Engineer: The target is a helix-turn-helix protein from Burkholderiaceae, possibly a single domain of it.

Target sequence: MTTAPSSPLTVKEAAQALAVSDGRVMQFLRAGVLTRAANPDPSSVLGRPKHHVDPSSVEALRLARALAQVDKTSREARRQTFLAGRQRLQTLRDAQAQGLLTPADAARELGVSRQMLHFHVHRGNLVTVTVAGRRLVQRSDLDVFKQLRDER

Starting binder: SRTLTITAFIQLDDGDFVPITITVEIDDDDVDDVNGEVEELVKVVVEDANGNTETVELLVIVKFDENGNIVSVEVLSEEGLNVIPISVEVDQ

Here is the predicted structure of the unmutated complex.
């Protein structure tokens, strides 16, 4: 089976190929999901040129929709993944509100790079705790590290 | 910092596919050095075929390689709707 090069599609032709309204095709064009193509017959247009659609973008969208329909990932599994992520972010926010520092905040307070902070953590010079899968720095451990550095 | 513009579509309960654009600002200092990823919650407005709008909350998970290049993007919705990323543009 040979696929011939496709000429640009009108909005109506793209809508028919995707089984959606013309208005939805325009939404896809505005969102960048579908790509504009040059009008193959500009001399036939009165007023504003009509939009044409790149046929490769239409085929890509058709394929993406077909693959999405075959995807058997359950709605419940996707919901649980979202809820877990939201809970992680809230837990981290709560920990920061209670005074735990991100590595970025700790590095900023110490006046060192993120790389140098991770070096100190990796070597065991700066103690961290794990909260929701992320490393955070307790204020007390940061203060101990600062005191030992300053006494040198 | 970098701005990611994620072009995607979301499948509504009636089967309609709606385009969405997701913008996430990523500060390289916020990337988890252990996991190489960033998670962000964003809200987008989705318009159905009847012109009704609703706000959908999305969890965006972006994974990076050792050089700071994006290797994957995953988008999850609160209601478990199917969200399919099509492209990611990075604006420095």

Analyst: All structures and binding outcomes here are computed rather than measured.

Engineer: Round one makes Phe9Ala and Asp28Glu in the binder. Phe9 rests on target Leu61, Ala64 and Arg65; Asp28 has no steady partner. How does binding change?

Analyst: Predicted binding stays about as is, so the starting design remains the incumbent. Ala9 only grazes target Phe28, and Glu28 finds no partner. Binder Ile84 now reaches target Ala64, perhaps compensating for the missing ring.

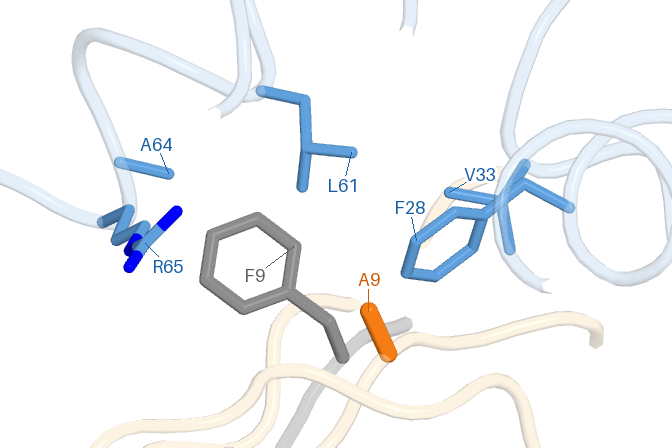
Phe9Ala near target Leu61, Ala64 and Arg65, with the old side chain gray, the new one orange and target residues blue. Throughout, dashed lines are the polar contacts of just the one model drawn; only those that persist from model to model count as bonds in the text.

Engineer: Next come Phe9Gly and Phe17Met. Phe17, on the second strand, touches target Arg65. Better or worse?

Analyst: Neither; modelled binding looks about equal, and both are dropped. Gly9 loses contact, while Met17 touches target Phe28 and Arg65 and makes a backbone hydrogen bond to Arg24, possibly offsetting that.

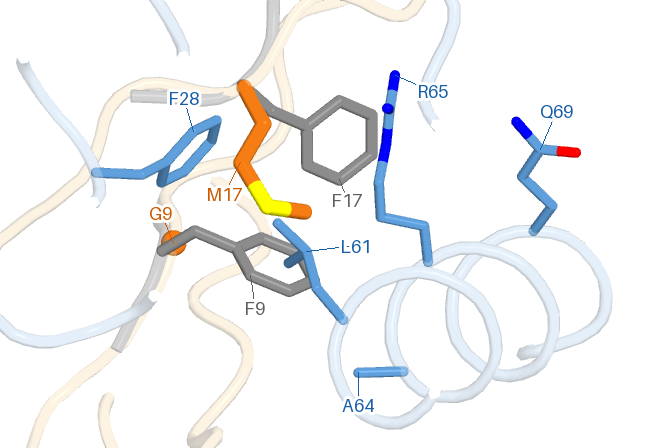
Phe17Met and Phe9Gly near target Phe28, Leu61, Ala64 and Arg65.

Engineer: Now Leu12Asp and Leu76Tyr. Leu12 has no steady partner; Leu76 lies against target Arg78, Thr81 and Phe82. The variant and incumbent bind about equally: true or false?

Analyst: False; the variant is predicted to bind better and becomes the incumbent. Asp12 makes no lasting contact, and Tyr76 keeps the same neighbours. A ring may suit the arginine and phenylalanine there, though neither substitution is isolated.

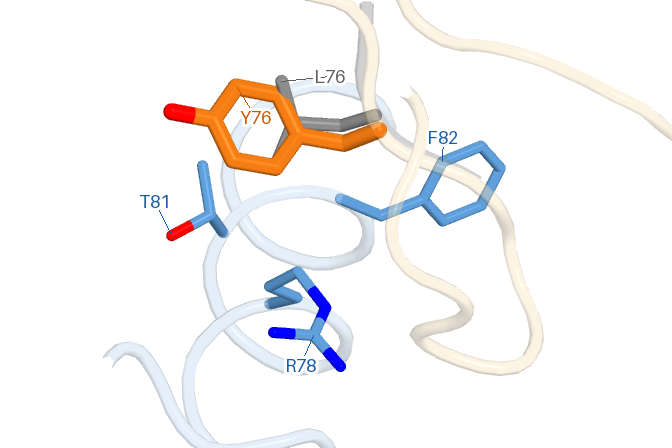
Leu76Tyr beside target Arg78, Thr81 and Phe82.

Engineer: Leu41Ile comes with Tyr76Phe, which removes that tyrosine's hydroxyl. Leu41 contacts target Phe82, Arg86 and Leu89. Is the pair affinity-enhancing, reducing or neutral?

Analyst: Affinity-enhancing, by prediction, and both carry forward. Ile41 touches target Arg86 and Leu89, while Phe76 keeps the tyrosine's partners. The hydroxyl seems dispensable, but the contacts don't explain the gain.

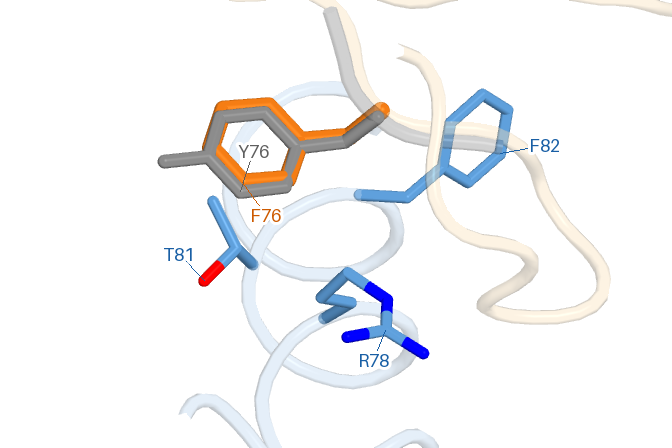
Tyr76Phe beside target Arg78, Thr81 and Phe82.

Engineer: What do Asp33Glu and Ser77Met do? Asp33, in a loop, forms a salt bridge with target Arg114; Ser77 skims Arg78, Arg79 and Phe82.

Analyst: They leave computed binding much as it is, and the incumbent stays. Glu33 only brushes target Arg114 and His118, and Met77 remains marginal, suggesting that this bridge contributes little.

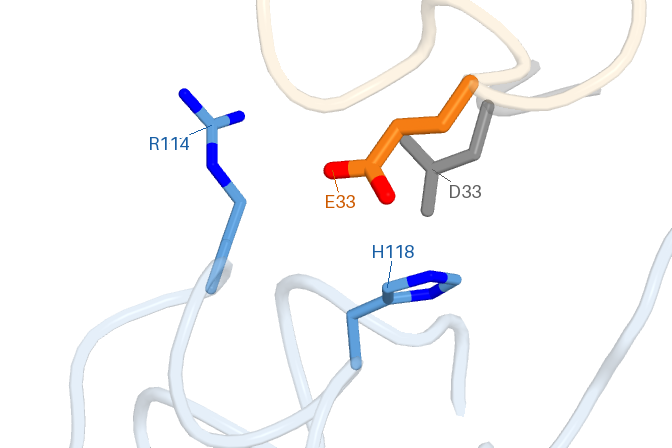
Asp33Glu near target Arg114 and His118.

Engineer: Take Gly80Asp with Ile86Tyr. The Gly80 backbone hydrogen-bonds to target Arg78, and Ile86 sits on target Ala60, Leu63 and Ala64. Does the pair help or hurt?

Analyst: Predicted binding is far worse, so it is discarded. Asp80 bridges to target Arg75, but binder Asp13 and Glu79 lose bonds to that arginine. Tyr86 retains only Ala60. Competition for Arg75 or an oversized ring could be responsible.

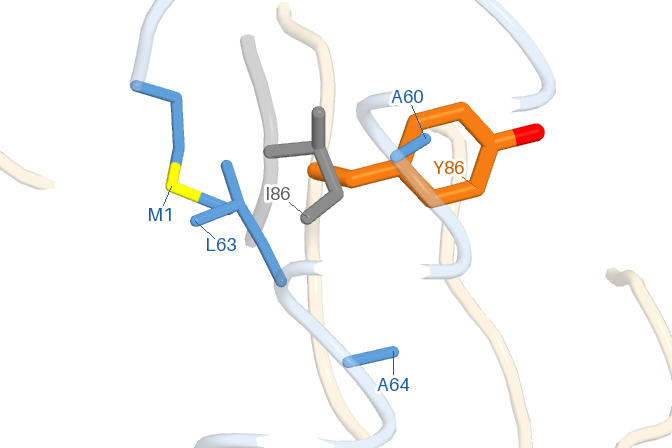
Ile86Tyr near target Ala60, Leu63 and Ala64.

Engineer: Next are Phe9Tyr and Glu39Ala. Phe9 now covers target Ala60, Leu61 and Ala64; Glu39 pairs with target Arg88. Is it true that binding stays about equal?

Analyst: False; it is expected to weaken, and the incumbent holds. Tyr9 keeps that packing and adds a hydrogen bond to the target's Val33 backbone. Ala39 gives up the salt bridge and hardly reaches Leu89. Reduced contact there, or a hydroxyl in nonpolar surroundings, might be the cost.

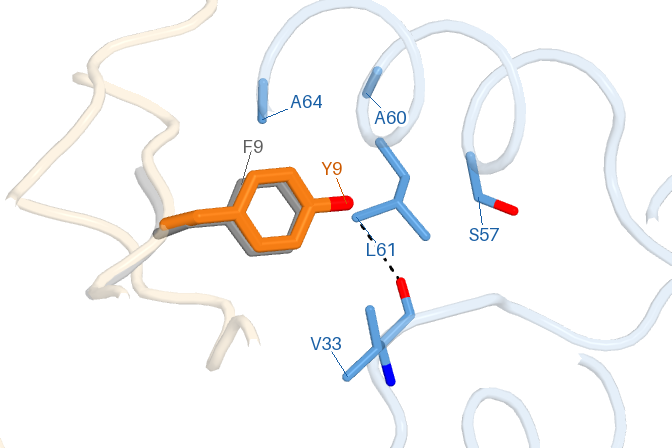
Phe9Tyr near target Val33, Ala60, Leu61 and Ala64.

Engineer: How would you categorise Asp32Ser with Leu81Arg? Asp32 leans on target Arg134, and Leu81 grazes target Arg75 and Arg78.

Analyst: Affinity-reducing in the model, so neither stays. Ser32 hydrogen-bonds to the target's Gly133 backbone, and Arg81 stays peripheral. Salt bridges to target Arg108 and Arg114 disappear. Making the binder less negative plausibly suits this arginine-rich surface poorly.

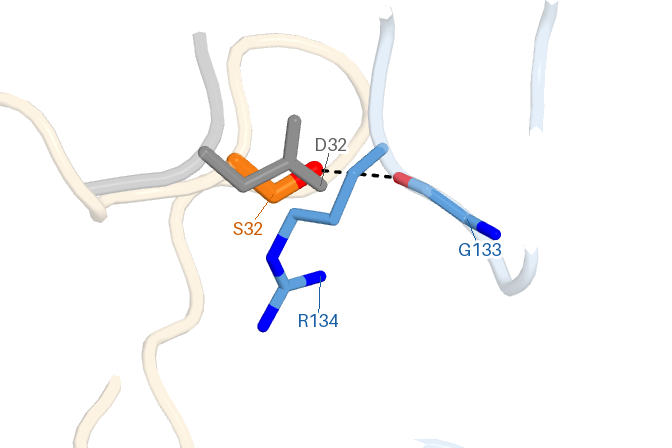
Asp32Ser near target Gly133 and Arg134.

Engineer: This round combines Gly36Leu, Glu40Lys, Ala49Leu and Phe76Tyr. Gly36 and Ala49 lack steady partners, Glu40 brushes target Leu89, and Phe76 meets target Arg78, Thr81 and Phe82. What happens?

Analyst: The set boosts predicted binding and becomes the incumbent. Leu49 reaches target Ala31, and binder Val31 gains a backbone hydrogen bond to target Arg134. The other substituted positions keep their previous contacts, if any. The added contacts may help, but no single substitution can take credit.

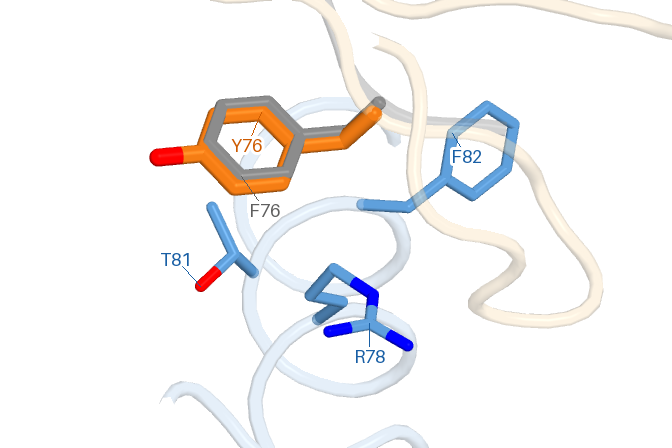
Phe76Tyr beside target Arg78, Thr81 and Phe82.

Engineer: Consider Phe9Ile, Asp29Met, Tyr76Ile and Gly80Glu. Asp29 hydrogen-bonds to target Thr102, close to the like-charged Asp105; the other three have the contacts already described. Better or worse?

Analyst: Far worse, by prediction, and all are dropped. Ile9 touches target Val33 and Leu61, Met29 meets Ala104, and Ile76 keeps its neighbours. Glu80 bridges to Arg75 instead of bonding to Arg78. Losing the glycine is again suspect, as is losing the ring at 76.

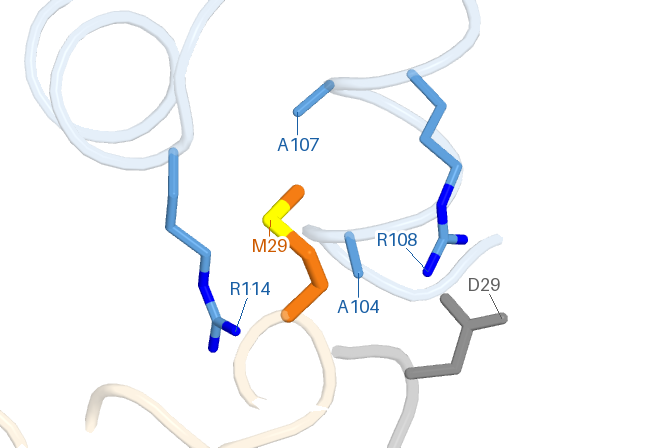
Asp29Met near target Ala104, Arg108 and Arg114, with the old binder laid onto the new pose.

Engineer: Asp29Ser replaces that same aspartate, alongside Val31Ile, where the backbone bonds to target Arg134. The claim is about equal binding. True or false?

Analyst: True, as modelled, so the incumbent remains. Ser29 touches target Thr102 and makes a backbone bond to Arg134, while Ile31 preserves its own. Backbone bonds need no particular side chain, which may explain the tolerance.

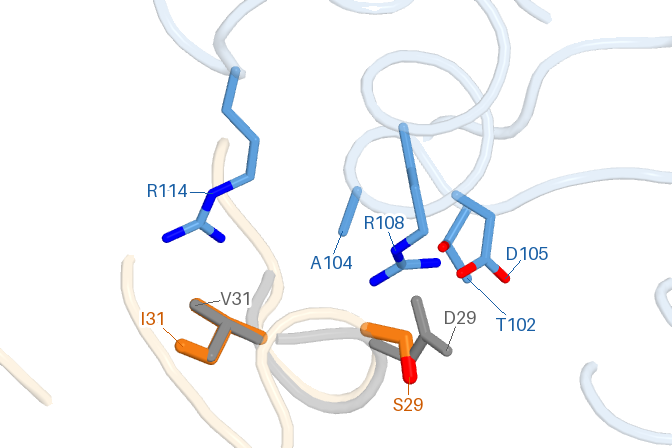
Asp29Ser and Val31Ile near target Thr102, Asp105 and Arg114.

Engineer: Categorise Phe17Arg, Asp32Tyr, Leu81Trp and Asn82Arg. Phe17 now spans target Leu61, Ala64, Arg65 and Ala68. Asp32 touches target Arg134, Leu81 skims Arg75 and Arg78, and Asn82 rests on Arg78.

Analyst: Strongly affinity-reducing in the prediction, and not kept. The pose shifts, and both Arg17 and binder Phe9 lose their packing. Tyr32 and Trp81 make only glancing contact, while Arg82 stays on target Arg78. A positive charge probably fits badly on the largely nonpolar patch beside Arg65, though the other substitutions may contribute.

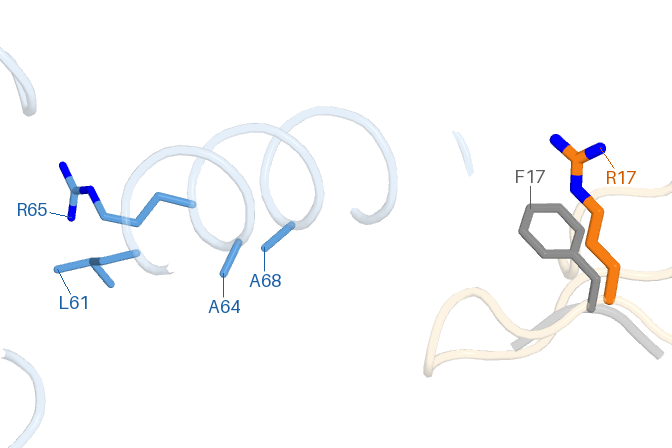
Phe17Arg near target Leu61, Ala64, Arg65 and Ala68.

Engineer: What about Asp30Gln, Val31Gln, Asp32Trp and Glu39Val? The first three old residues touch target Arg134, Asp30 only faintly, and Glu39 bridges to Arg88.

Analyst: Predicted binding is about unchanged, so the incumbent stands. Trp32 spreads over target Pro103, Leu117, His118, Val121, Arg134 and Arg135, with a backbone bond to Arg135. Gln30 and Gln31 contribute little contact, and Val39 meets Leu89. The new packing may merely balance lost polar bonds.

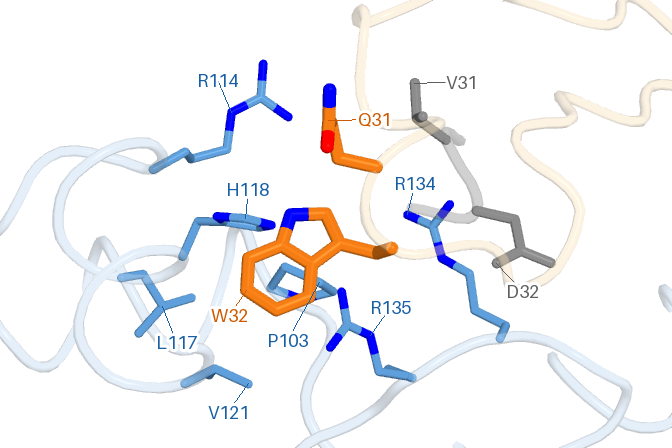
Asp32Trp and Val31Gln near target Leu117, His118, Arg134 and Arg135, with the old binder laid onto the new pose.

Engineer: Do Ser77Lys and Gly80Arg bind better or worse? Ser77 lightly touches target Arg78, Arg79 and Phe82, and Gly80 has its backbone bond to Arg78.

Analyst: Worse, the model predicts, and both are dropped. Lys77 only brushes target Phe82, and Arg80 has no steady partner. Charge repulsion is plausible, but acids at 80 also accompanied losses, so this loop may need glycine's backbone freedom.

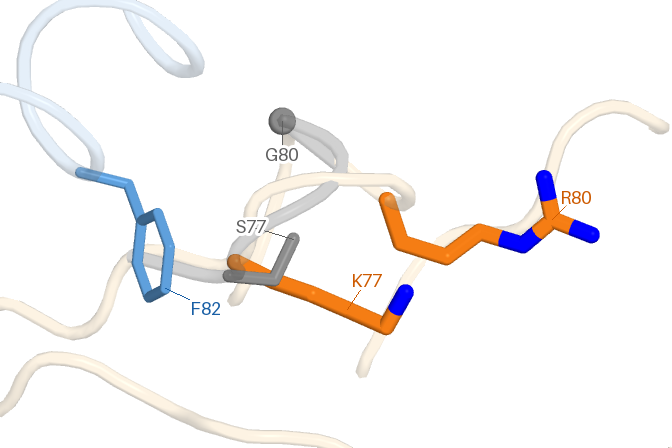
Gly80Arg and Ser77Lys near target Phe82, with the old binder laid onto the new pose.

Engineer: Now Asp33Glu, Leu59Thr, Val62Ile and Ile84Val. Asp33 pairs with target Arg114, Leu59 covers Phe82 and Gly85, Val62 has no partner, and Ile84 lies on Ala64, Leu67 and Ala68. About equal binding: true or false?

Analyst: False; computed binding is far worse, and the incumbent holds. Glu33 keeps the bridge, and Ile62 stays out of contact. Thr59 retains only target Phe82, and Val84 only Ala64. The shorter side chains probably leave gaps against the target's helices.

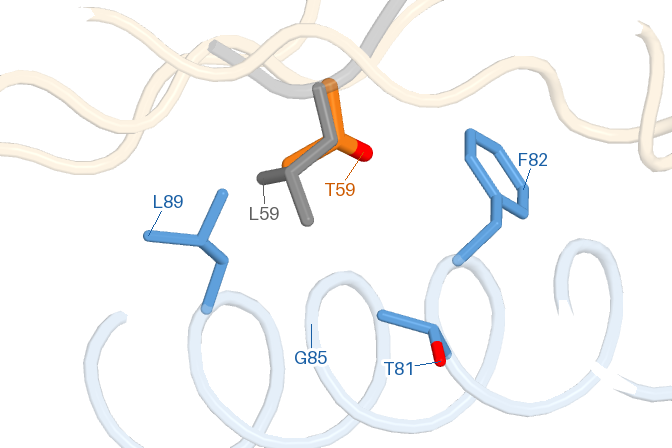
Leu59Thr near target Thr81, Phe82 and Gly85.

Engineer: Categorise Glu39Arg, Glu78Leu, Asn82His and Ile86Val. Glu39 bridges to target Arg88, and Glu78 to Arg86 while touching Phe82. Asn82 meets target Arg78, and Ile86 covers Ala60, Leu63 and Ala64.

Analyst: Affinity-neutral, as predicted, so none is kept. Arg39 sits against the like-charged target Arg88, Leu78 keeps Phe82 and bonds through its backbone to Arg79, and Val86 scarcely reaches Ala60. His82 touches target Ala68 and hydrogen-bonds to Asp71 and Arg78, perhaps offsetting the losses.

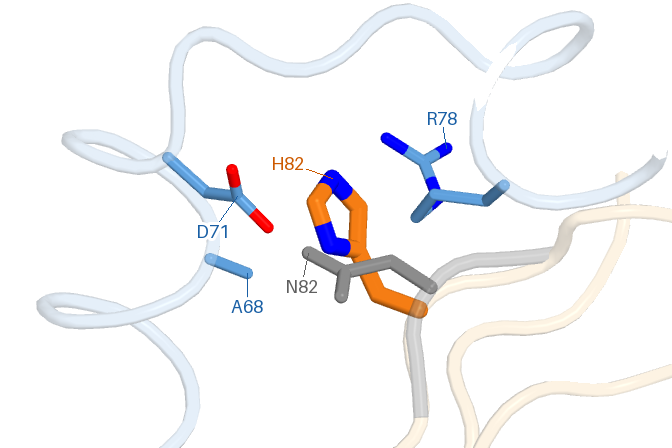
Asn82His near target Ala68, Asp71 and Arg78.

Engineer: Which design is best overall?

Analyst: The round nine design, carrying Leu12Asp, Gly36Leu, Glu40Lys, Leu41Ile, Ala49Leu and Leu76Tyr. It is predicted to bind far better than the start, with a confidently modelled interface.

Final binder: SRTLTITAFIQDDDGDFVPITITVEIDDDDVDDVNLEVEKIVKVVVEDLNGNTETVELLVIVKFDENGNIVSVEVYSEEGLNVIPISVEVDQ

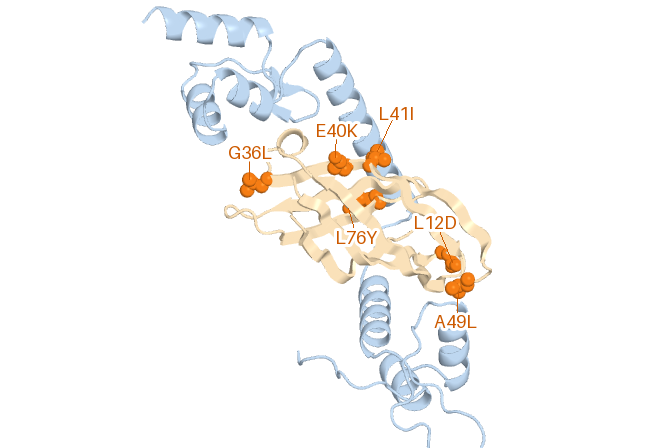
The whole final complex, with the target pale blue, the binder pale orange and side chains that differ from the start as orange spheres.

Engineer: What does this target want from a binder?

Analyst: The predictions favor nonpolar coverage of two helical patches, although substitutions always came in groups, so individual roles are inferred. On the target stretch from Ala60 to Ala68, they favor hydrophobic binder residues: Phe17, Ile84 and Ile86, with Phe9 more dispensable. Around target Phe82, they favor an aromatic ring at binder position 76, supported by Ile41 and Leu59, with glycine at 80.

Binder acids such as Asp13, Glu57 and Glu79 complement the target's arginines, though the bridges from 33, 39 and 78 look negotiable. The predictions argue against a positive charge at 17, a charged replacement for Gly80, and shortening 59 and 84 together.